The target is NrdH-redoxin from a Thorarchaeota archaeon, a small protein of the thioredoxin family.

Target sequence: MKATVYIAPQCPHAAKLIEFLAANGVEMEKKSILDGDNVVRELFEVSKQRAVPVAVIDGEVFVGFDRRVERRLKRKLEGTGSV

The binder is a nanobody, a single antibody domain whose three variable loops (CDR1, CDR2 and CDR3) do most of the recognition.

Starting design: QVQLVESGGGLVQAGGSLRLSCAASGATSNLGRVTWFRQAPGKEREFVAAVWLDTGATTYLPSVKGRFTISRDNAKNTVYLQMSSLKPEDTAVYYCGGDEYIPGGLLLVGAYWGQGTQVTVSS

Modelled complex:
Amino acid sequence: MKATVYIAPQCPHAAKLIEFLAANGVEMEKKSILDGDNVVRELFEVSKQRAVPVAVIDGEVFVGFDRRVERRLKRKLEGTGSV
Amino acid sequence: QVQLVESGGGLVQAGGSLRLSCAASGATSNLGRVTWFRQAPGKEREFVAAVWLDTGATTYLPSVKGRFTISRDNAKNTVYLQMSSLKPEDTAVYYCGGDEYIPGGLLLVGAYWGQGTQVTVSS
Repeated sequence: MKATVYIAPQCPHAAKLIEFLAANGVEMEKKSILDGDNVVRELFEVSKQRAVPVAVIDGEVFVGFDRRVERRLKRKLEGTGSV
Repeated sequence: QVQLVESGGGLVQAGGSLRLSCAASGATSNLGRVTWFRQAPGKEREFVAAVWLDTGATTYLPSVKGRFTISRDNAKNTVYLQMSSLKPEDTAVYYCGGDEYIPGGLLLVGAYWGQGTQVTVSS
């Protein structure tokens, strides 16, 4: 399972999400908003907003990282957990 | 709401130095990161440097690393860009931008912008 993760470099909230995904064996493609305006545009297109972090896994979009998002991610990862 | 006001721009000879200031006022408690950008005539806006206000972590455009230093004065809610060894190619309008922590474990990028300050480096 692979996630696309939109971040700002050294962002504390992004670090928490990245640590969570790594601990659950999720491979990540990280895209930094500092890589150019095209990354910011892509973020807006996929999530309809400009805040980070954002993860996209199997077409499902996870905006931010709080307890609600963590529970959603756990359910998604458990639903695929035999791979 | 946060207001950002840049100052310190001007005309300077190549090899010279300037210090830009980005003064933040208003409800600044959730301001998470301050970034300097620049835009030269006919060019796209370019990232220059950023500082995380809680950790002090910094990031620089490679072409300015070693010449520019970003810093914060907590008592004044002001972020500085110290520019040294200035070159004609550093000529641009310099803008400060602010990113804000919002609920949900999020950073809202580009929440606030200043109006810019002109830096002109003559040969």

Residues are numbered sequentially along each chain. Structures and outcomes here are all computed, none measured: each design is judged from its modelled complex and how favorable that interface looks.

In the starting model, CDR3 lies along two target loops. The binder's G104 and L107 pair backbone to backbone with the target's F65 and V52, L106 covers A51, V52, V63 and G64, and V109 rests on I33. Beside them, Y101 sits against H13. CDR2 reaches the loop around P9 and Q10 through W52 and T59, and the framework residue F47 meets L34. Each design below changes the reference, the best design so far, which at first is this one.

## L to R at position 106

Position 106 is in the middle of CDR3. In the reference, L106 lies against the target's A51, V52, V63 and G64, an apolar patch. The mutation puts a long, positively charged side chain there.

Predicted affinity increases, and this design becomes the reference. R106 still covers A51 and V63, while the neighboring G105 now forms a backbone-to-backbone hydrogen bond with F65 and V109 also reaches V52. Arginine's long hydrocarbon stretch probably preserves part of the apolar contact.

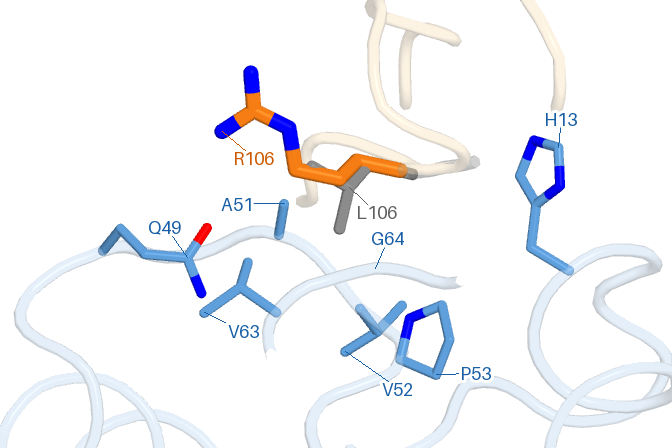
L106R, with the old side chain in gray, the new one in orange and the target's H13, Q49, A51, V52, P53, V63 and G64 in blue. Throughout, dashed lines are the polar contacts of just the one model drawn; a bond that most other predictions lack is treated as absent in the text.

## G to D at position 104, L to R at position 107

Both mutations are in CDR3. G104 makes only slight contact with the target's V63, G64, F65 and D66. L107 sits against C11 and V52 and shares a backbone-to-backbone hydrogen bond with V52.

Predicted affinity decreases sharply, so the reference stays. The model finds no reliable placement for this design, and its new contacts cannot be read. D104 would bring a negative charge near D66, and R107 a positive one to a mostly apolar spot; either could hurt, and the pair does not say which does.

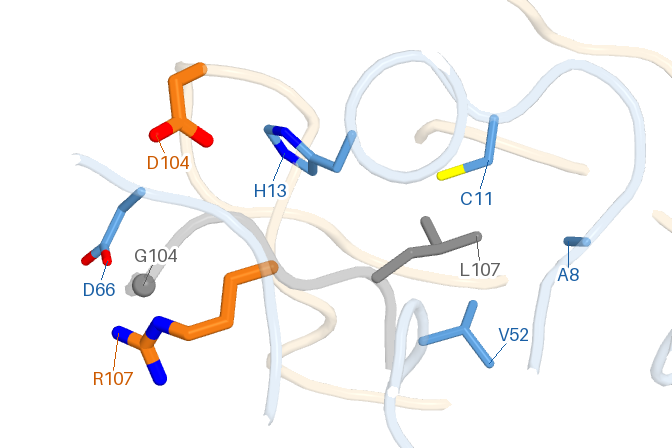
G104D and L107R, laid onto the earlier design's pose, with the target's A8, C11, H13, V52 and D66.

## L to F at position 108, V to A at position 109

These neighbors are near the end of CDR3. L108 lies against the target's R50. V109 touches I33 and V52 and bonds to R50 backbone to backbone.

The result is a large decrease in predicted affinity, and the reference is kept. F108 still rests on R50, but A109 has only a faint contact with I33. Alanine is smaller than valine and probably leaves I33 less well covered, though the part played by F108 remains open.

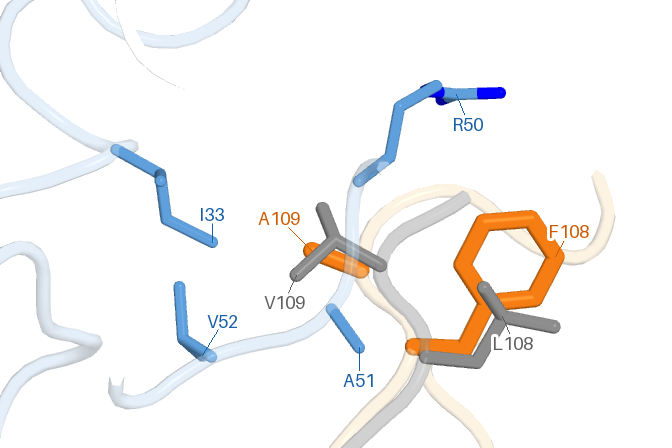
L108F and V109A beside the target's I33, R50, A51 and V52.

## G to E at position 105

G105 has no side chain to offer. What it gives the reference is a backbone-to-backbone hydrogen bond with the target's F65. Glutamate adds length and a negative charge.

Predicted affinity falls a long way, and the reference does not change. E105 gains a salt bridge with K16 and contacts H13, F65 and D66, yet the backbone bond to F65 is gone and L107 no longer touches C11. The likely cost is that lost bond, together with an acid placed against the acidic D66.

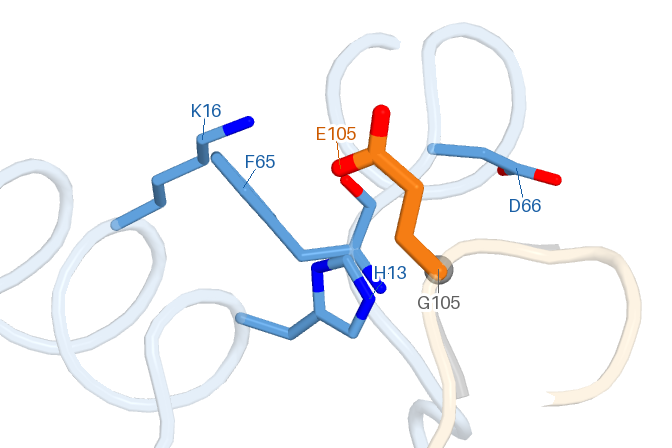
G105E, with the target's H13, K16, F65 and D66.

## G to D at position 105, L to I at position 107

Here a shorter acid takes the place of G105, which bonds to F65 through its backbone. At the same time L107, seated on the target's C11 and V52 and bonded to V52, becomes its isomer isoleucine.

This design also loses heavily in predicted affinity and is not carried forward. D105 touches H13 but lacks the bond to F65. I107 keeps its backbone bond to V52 without the side-chain contacts. Both losses plausibly contribute, and the pair cannot divide them.

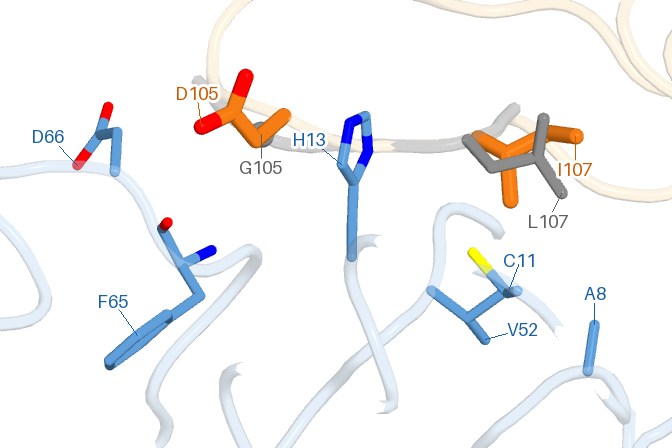
G105D and L107I near the target's A8, C11, H13, V52, F65 and D66.

## Y to T at position 101

Y101, toward the start of CDR3, lays its aromatic ring against the target's H13. Threonine is much smaller and has no ring.

Predicted affinity drops sharply, and the reference stands. T101 has no steady contact with the target. The effect spreads to CDR2, where W52 loses its hydrogen bond to the backbone of P9 and its contacts with Q10 and C11. A new hydrogen bond from R106 to Q49 and a contact between L108 and A51 do not make up for this. Threonine is probably too small to hold the H13 surface.

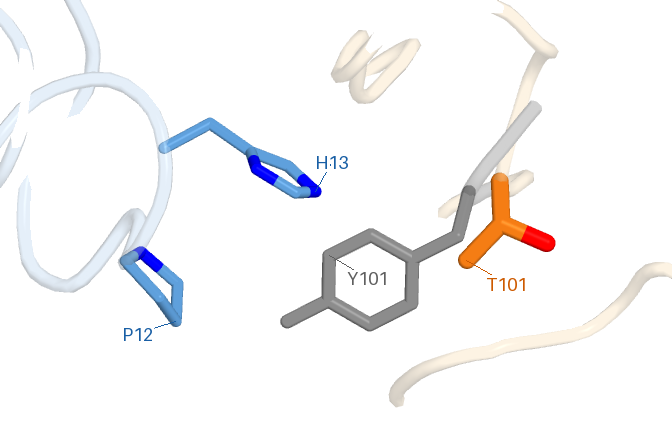
Y101T, with the target's P12 and H13.

## G to D at position 104, L to H at position 108

Aspartate is placed at position 104 again, this time with histidine at position 108. In the reference, G104 skims V63, G64, F65 and D66, and L108 covers the target's R50.

Predicted affinity is again far lower, and the reference remains. No dependable pose emerges, so the contacts offer no explanation. A negative charge close to D66 is a reasonable suspect, but histidine in place of an apolar leucine may matter too.

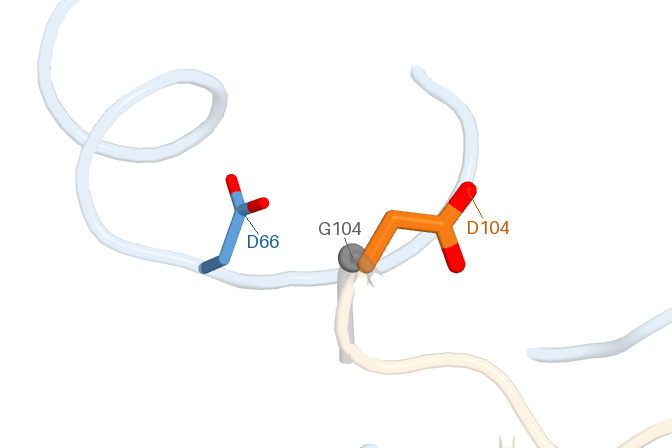
G104D, with the target's D66.

## G to L at position 104, L to A at position 108

Now position 104 receives a large apolar side chain, while L108, which rests on the target's R50, is cut back to alanine.

The design ranks far below the reference in predicted affinity and is set aside. L104 does find partners: it bonds to F65 backbone to backbone and lies against D66 and R68. A108 makes only a slight contact with A51. An apolar leucine beside two charged residues is a doubtful match, and the shortened residue 108 gives up R50; the two effects cannot be separated.

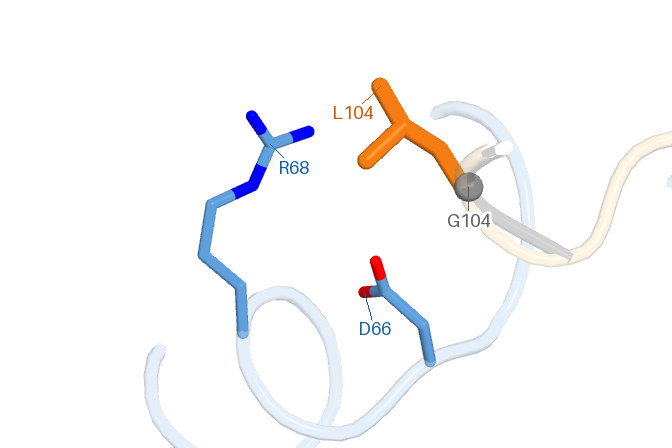
G104L, with the target's D66 and R68.

## R to A at position 33, T to N at position 59

R33, in CDR1, grazes the target's A8, P9, I33 and L34. T59, in CDR2, hydrogen-bonds to Q10 and touches L34. The mutations remove a charge from the first position and put a larger polar group at the second.

Predicted affinity increases, and the pair is carried forward as the new reference. A33 has no steady contact, and N59 keeps L34 but not the bond to Q10. Nearby, T58 now bonds to Q10 through its backbone, A57 touches Q10, and W52 reaches A8. Removing a charge that faces apolar residues may help, although N59 could deserve some of the credit.

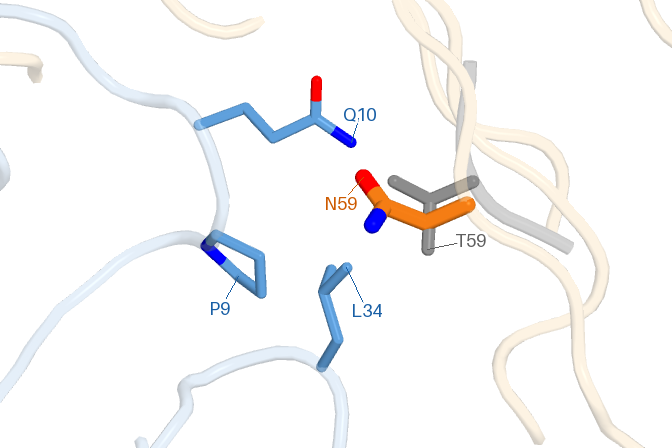
T59N, with the target's P9, Q10 and L34.

## V to P at position 109

In the reference, V109 lies against the target's I33 and V52, and its backbone hydrogen-bonds to R50. Proline's ring leaves its backbone without the usual N–H.

Predicted affinity is essentially unchanged, and the reference stays. P109 keeps I33 but loses V52 and the bonds to R50. The contacts do not explain why such a loss costs so little.

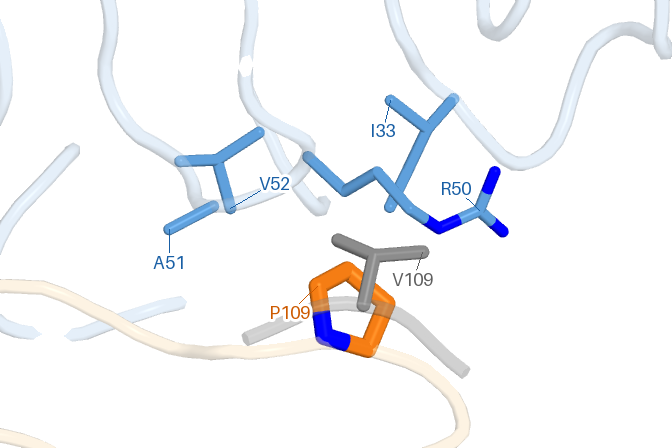
V109P, with the target's I33, R50, A51 and V52.

## N to P at position 59, L to S at position 107

N59 touches the target's L34 from CDR2. L107 is the CDR3 leucine seated on C11 and V52 and bonded to V52's backbone.

There is a steep decrease in predicted affinity, and the design is not kept. P59 shifts to P9 and Q10. S107 hydrogen-bonds to the backbone of R50 and touches A51, but gives up C11 and V52. Although G104 gains a backbone bond with F65, T58 loses its bond to Q10, and V109 loses V52 and a backbone bond with R50. Small, polar serine is probably a poor substitute for leucine here, with proline's share unknown.

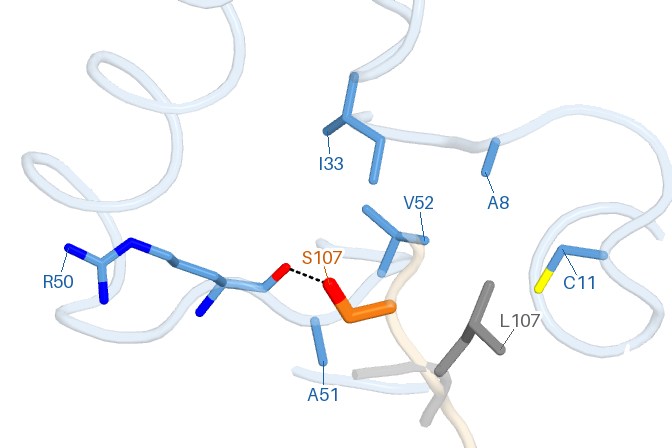
L107S, with the target's A8, C11, I33, R50, A51 and V52.

## W to L at position 52, V to F at position 109

W52 is the broad CDR2 contact: it covers the target's A8, P9, Q10, C11 and P12, and its side chain bonds to the backbone of P9. V109 holds I33, V52 and R50 from CDR3.

Predicted affinity decreases greatly, leaving the reference in place. L52 keeps only Q10 and P12, and F109 covers I33 and L34 but loses V52 and R50. New hydrogen bonds from D99 to Q10 and R106 to Q49 do not compensate. Phenylalanine may be too bulky for position 109, but the pair leaves that unproven.

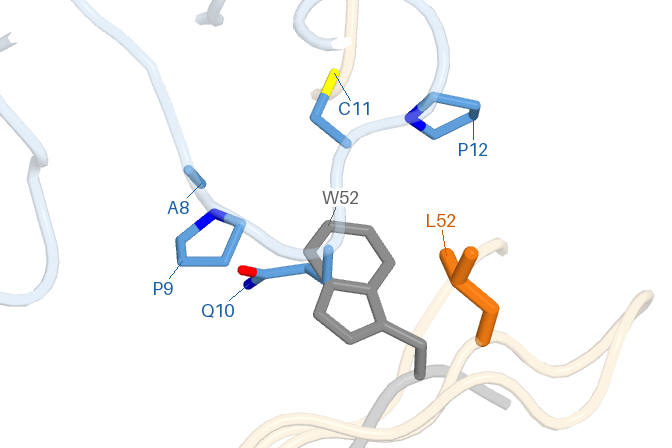
W52L, with the target's A8, P9, Q10, C11 and P12.

## Y to W at position 101

Y101 now touches both P12 and H13 of the target. Tryptophan replaces one large aromatic side chain with another.

Predicted affinity holds level, so the reference is retained. W101 covers P12 and H13 and adds C11, while L107 gives up its own contact with C11. N59 gains a hydrogen bond to Q10. The two aromatics probably do much the same job on this surface.

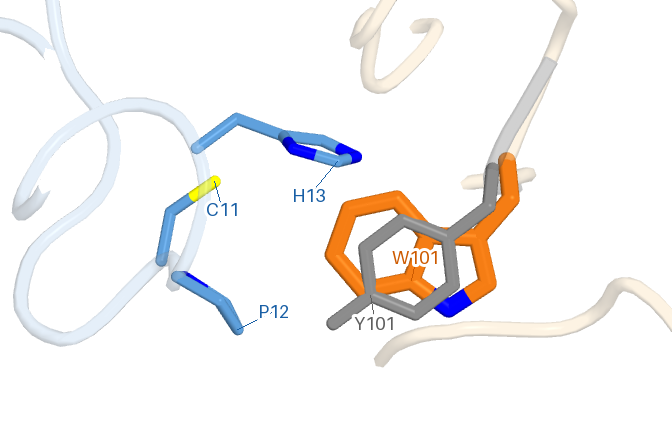
Y101W, with the target's C11, P12 and H13.

## W to I at position 52

This time W52 changes alone. The mutation trades its wide contact with A8, P9, Q10, C11 and P12, and its bond to P9, for a smaller apolar side chain.

There is no meaningful change in predicted affinity, and the reference stays. I52 touches only Q10. The salt bridge between the binder's R45 and the target's D37 disappears, as do the Q10 contacts of A57 and T58. In return, A33 touches Q10, T35 hydrogen-bonds to it, and F37 meets L34. These replacements may offset the loss.

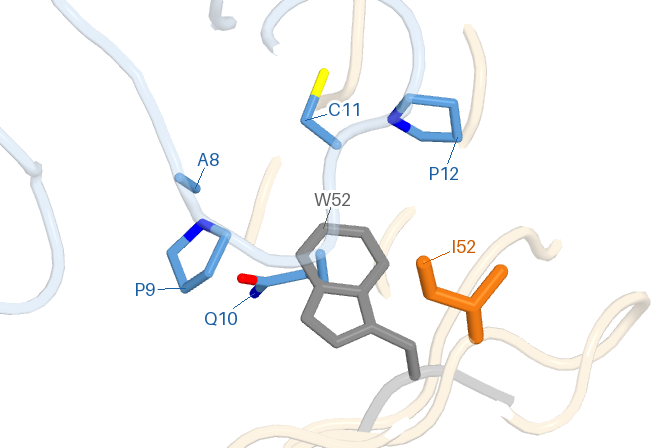
W52I, with the target's A8, P9, Q10, C11 and P12.

## A to T at position 57, Y to M at position 101

A57 is a small CDR2 residue against the target's Q10, and Y101 lies on P12 and H13. Threonine adds bulk at the first position; methionine replaces the ring at the second with a flexible chain.

Predicted affinity decreases, and the reference is unchanged. Neither new residue keeps a steady contact, and W52 loses A8, Q10 and its bond to P9. T35, F37 and A50 pick up contacts with Q10 or L34. Losing the aromatic ring is a likely part of the cost, though T57 may share it.

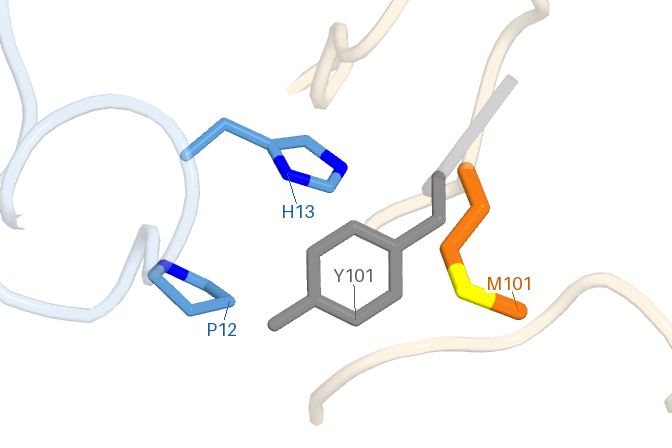
Y101M, with the target's P12 and H13.

## A to V at position 57, L to I at position 107

A57 again starts against Q10, and L107 against C11 and V52 with its backbone bond to V52. Both mutations keep the side chains apolar.

Even so, predicted affinity falls sharply, and the reference remains. V57 still touches Q10, and I107 retains every listed contact of the leucine. The losses are elsewhere: W52 leaves A8, T58 loses its bond to Q10, and V109 loses a backbone bond with R50. These seem modest beside the size of the drop, which the contacts do not fully explain.

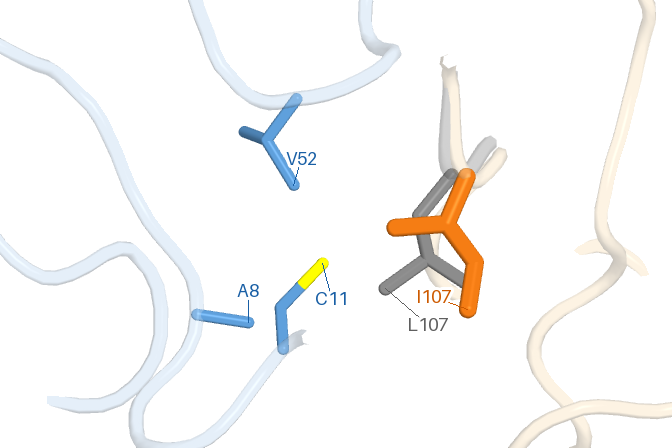
L107I, with the target's A8, C11 and V52.

## G to A at position 32, A to M at position 33

Both residues are in CDR1, and neither has a steady contact with the target in the reference. The mutations add a methyl group at position 32 and a long apolar chain at position 33.

Predicted affinity increases, and this design becomes the reference. A32 still touches nothing, while M33 makes slight contact with A8 and L34. W52 loses A8 and A57 loses Q10. Apolar methionine suits the apolar A8 and L34, which may help, but the contact is faint and the two mutations are not separated.

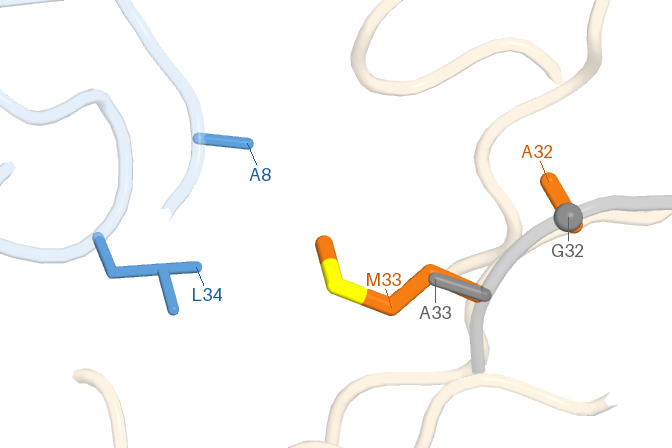
G32A and A33M, with the target's A8 and L34.

## What this target wants from a binder

The last reference is the best design overall, with a predicted affinity far above the start. It carries G32A, R33M, T59N and L106R.

Final design: QVQLVESGGGLVQAGGSLRLSCAASGATSNLAMVTWFRQAPGKEREFVAAVWLDTGATNYLPSVKGRFTISRDNAKNTVYLQMSSLKPEDTAVYYCGGDEYIPGGRLLVGAYWGQGTQVTVSS

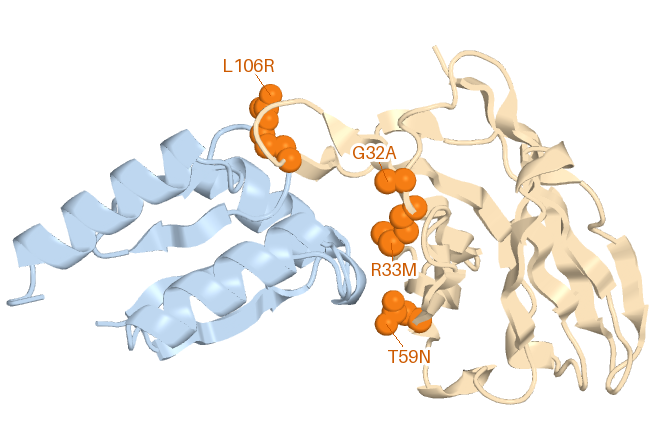
The whole final complex, with the target in pale blue, the binder in pale orange and the side chains that differ from the start as orange spheres.

The predictions favor a binder that fits CDR3 closely along the target's C11, A51, V52 and F65, with CDR2 resting near Q10 and L34. Position 101 wants a large aromatic: tyrosine and tryptophan do equally well over P12 and H13, threonine fails alone, and methionine loses in a pair.

Position 105 favors glycine, whose backbone bonds to F65. Glutamate there is costly alone, and aspartate fails alongside another mutation. Position 104 also seems best left as glycine, since aspartate and leucine both fail, though only in pairs. Acids near D66 are best avoided.

Leucine is the safest choice at 107, against C11 and V52, and at 108, against R50. Every replacement tried at either position loses heavily, but always with a partner mutation. At 106, arginine is favored over leucine on direct evidence.

Other positions are more forgiving. Isoleucine at 52 and proline at 109 each leave the prediction unchanged, so wide contact there is not strictly required. At 33, an apolar residue appears to suit A8 and L34 better than arginine, and asparagine is a good choice at 59, but both lessons come from paired mutations. Larger residues at 57 appear only in losing pairs, so keeping alanine is the cautious choice.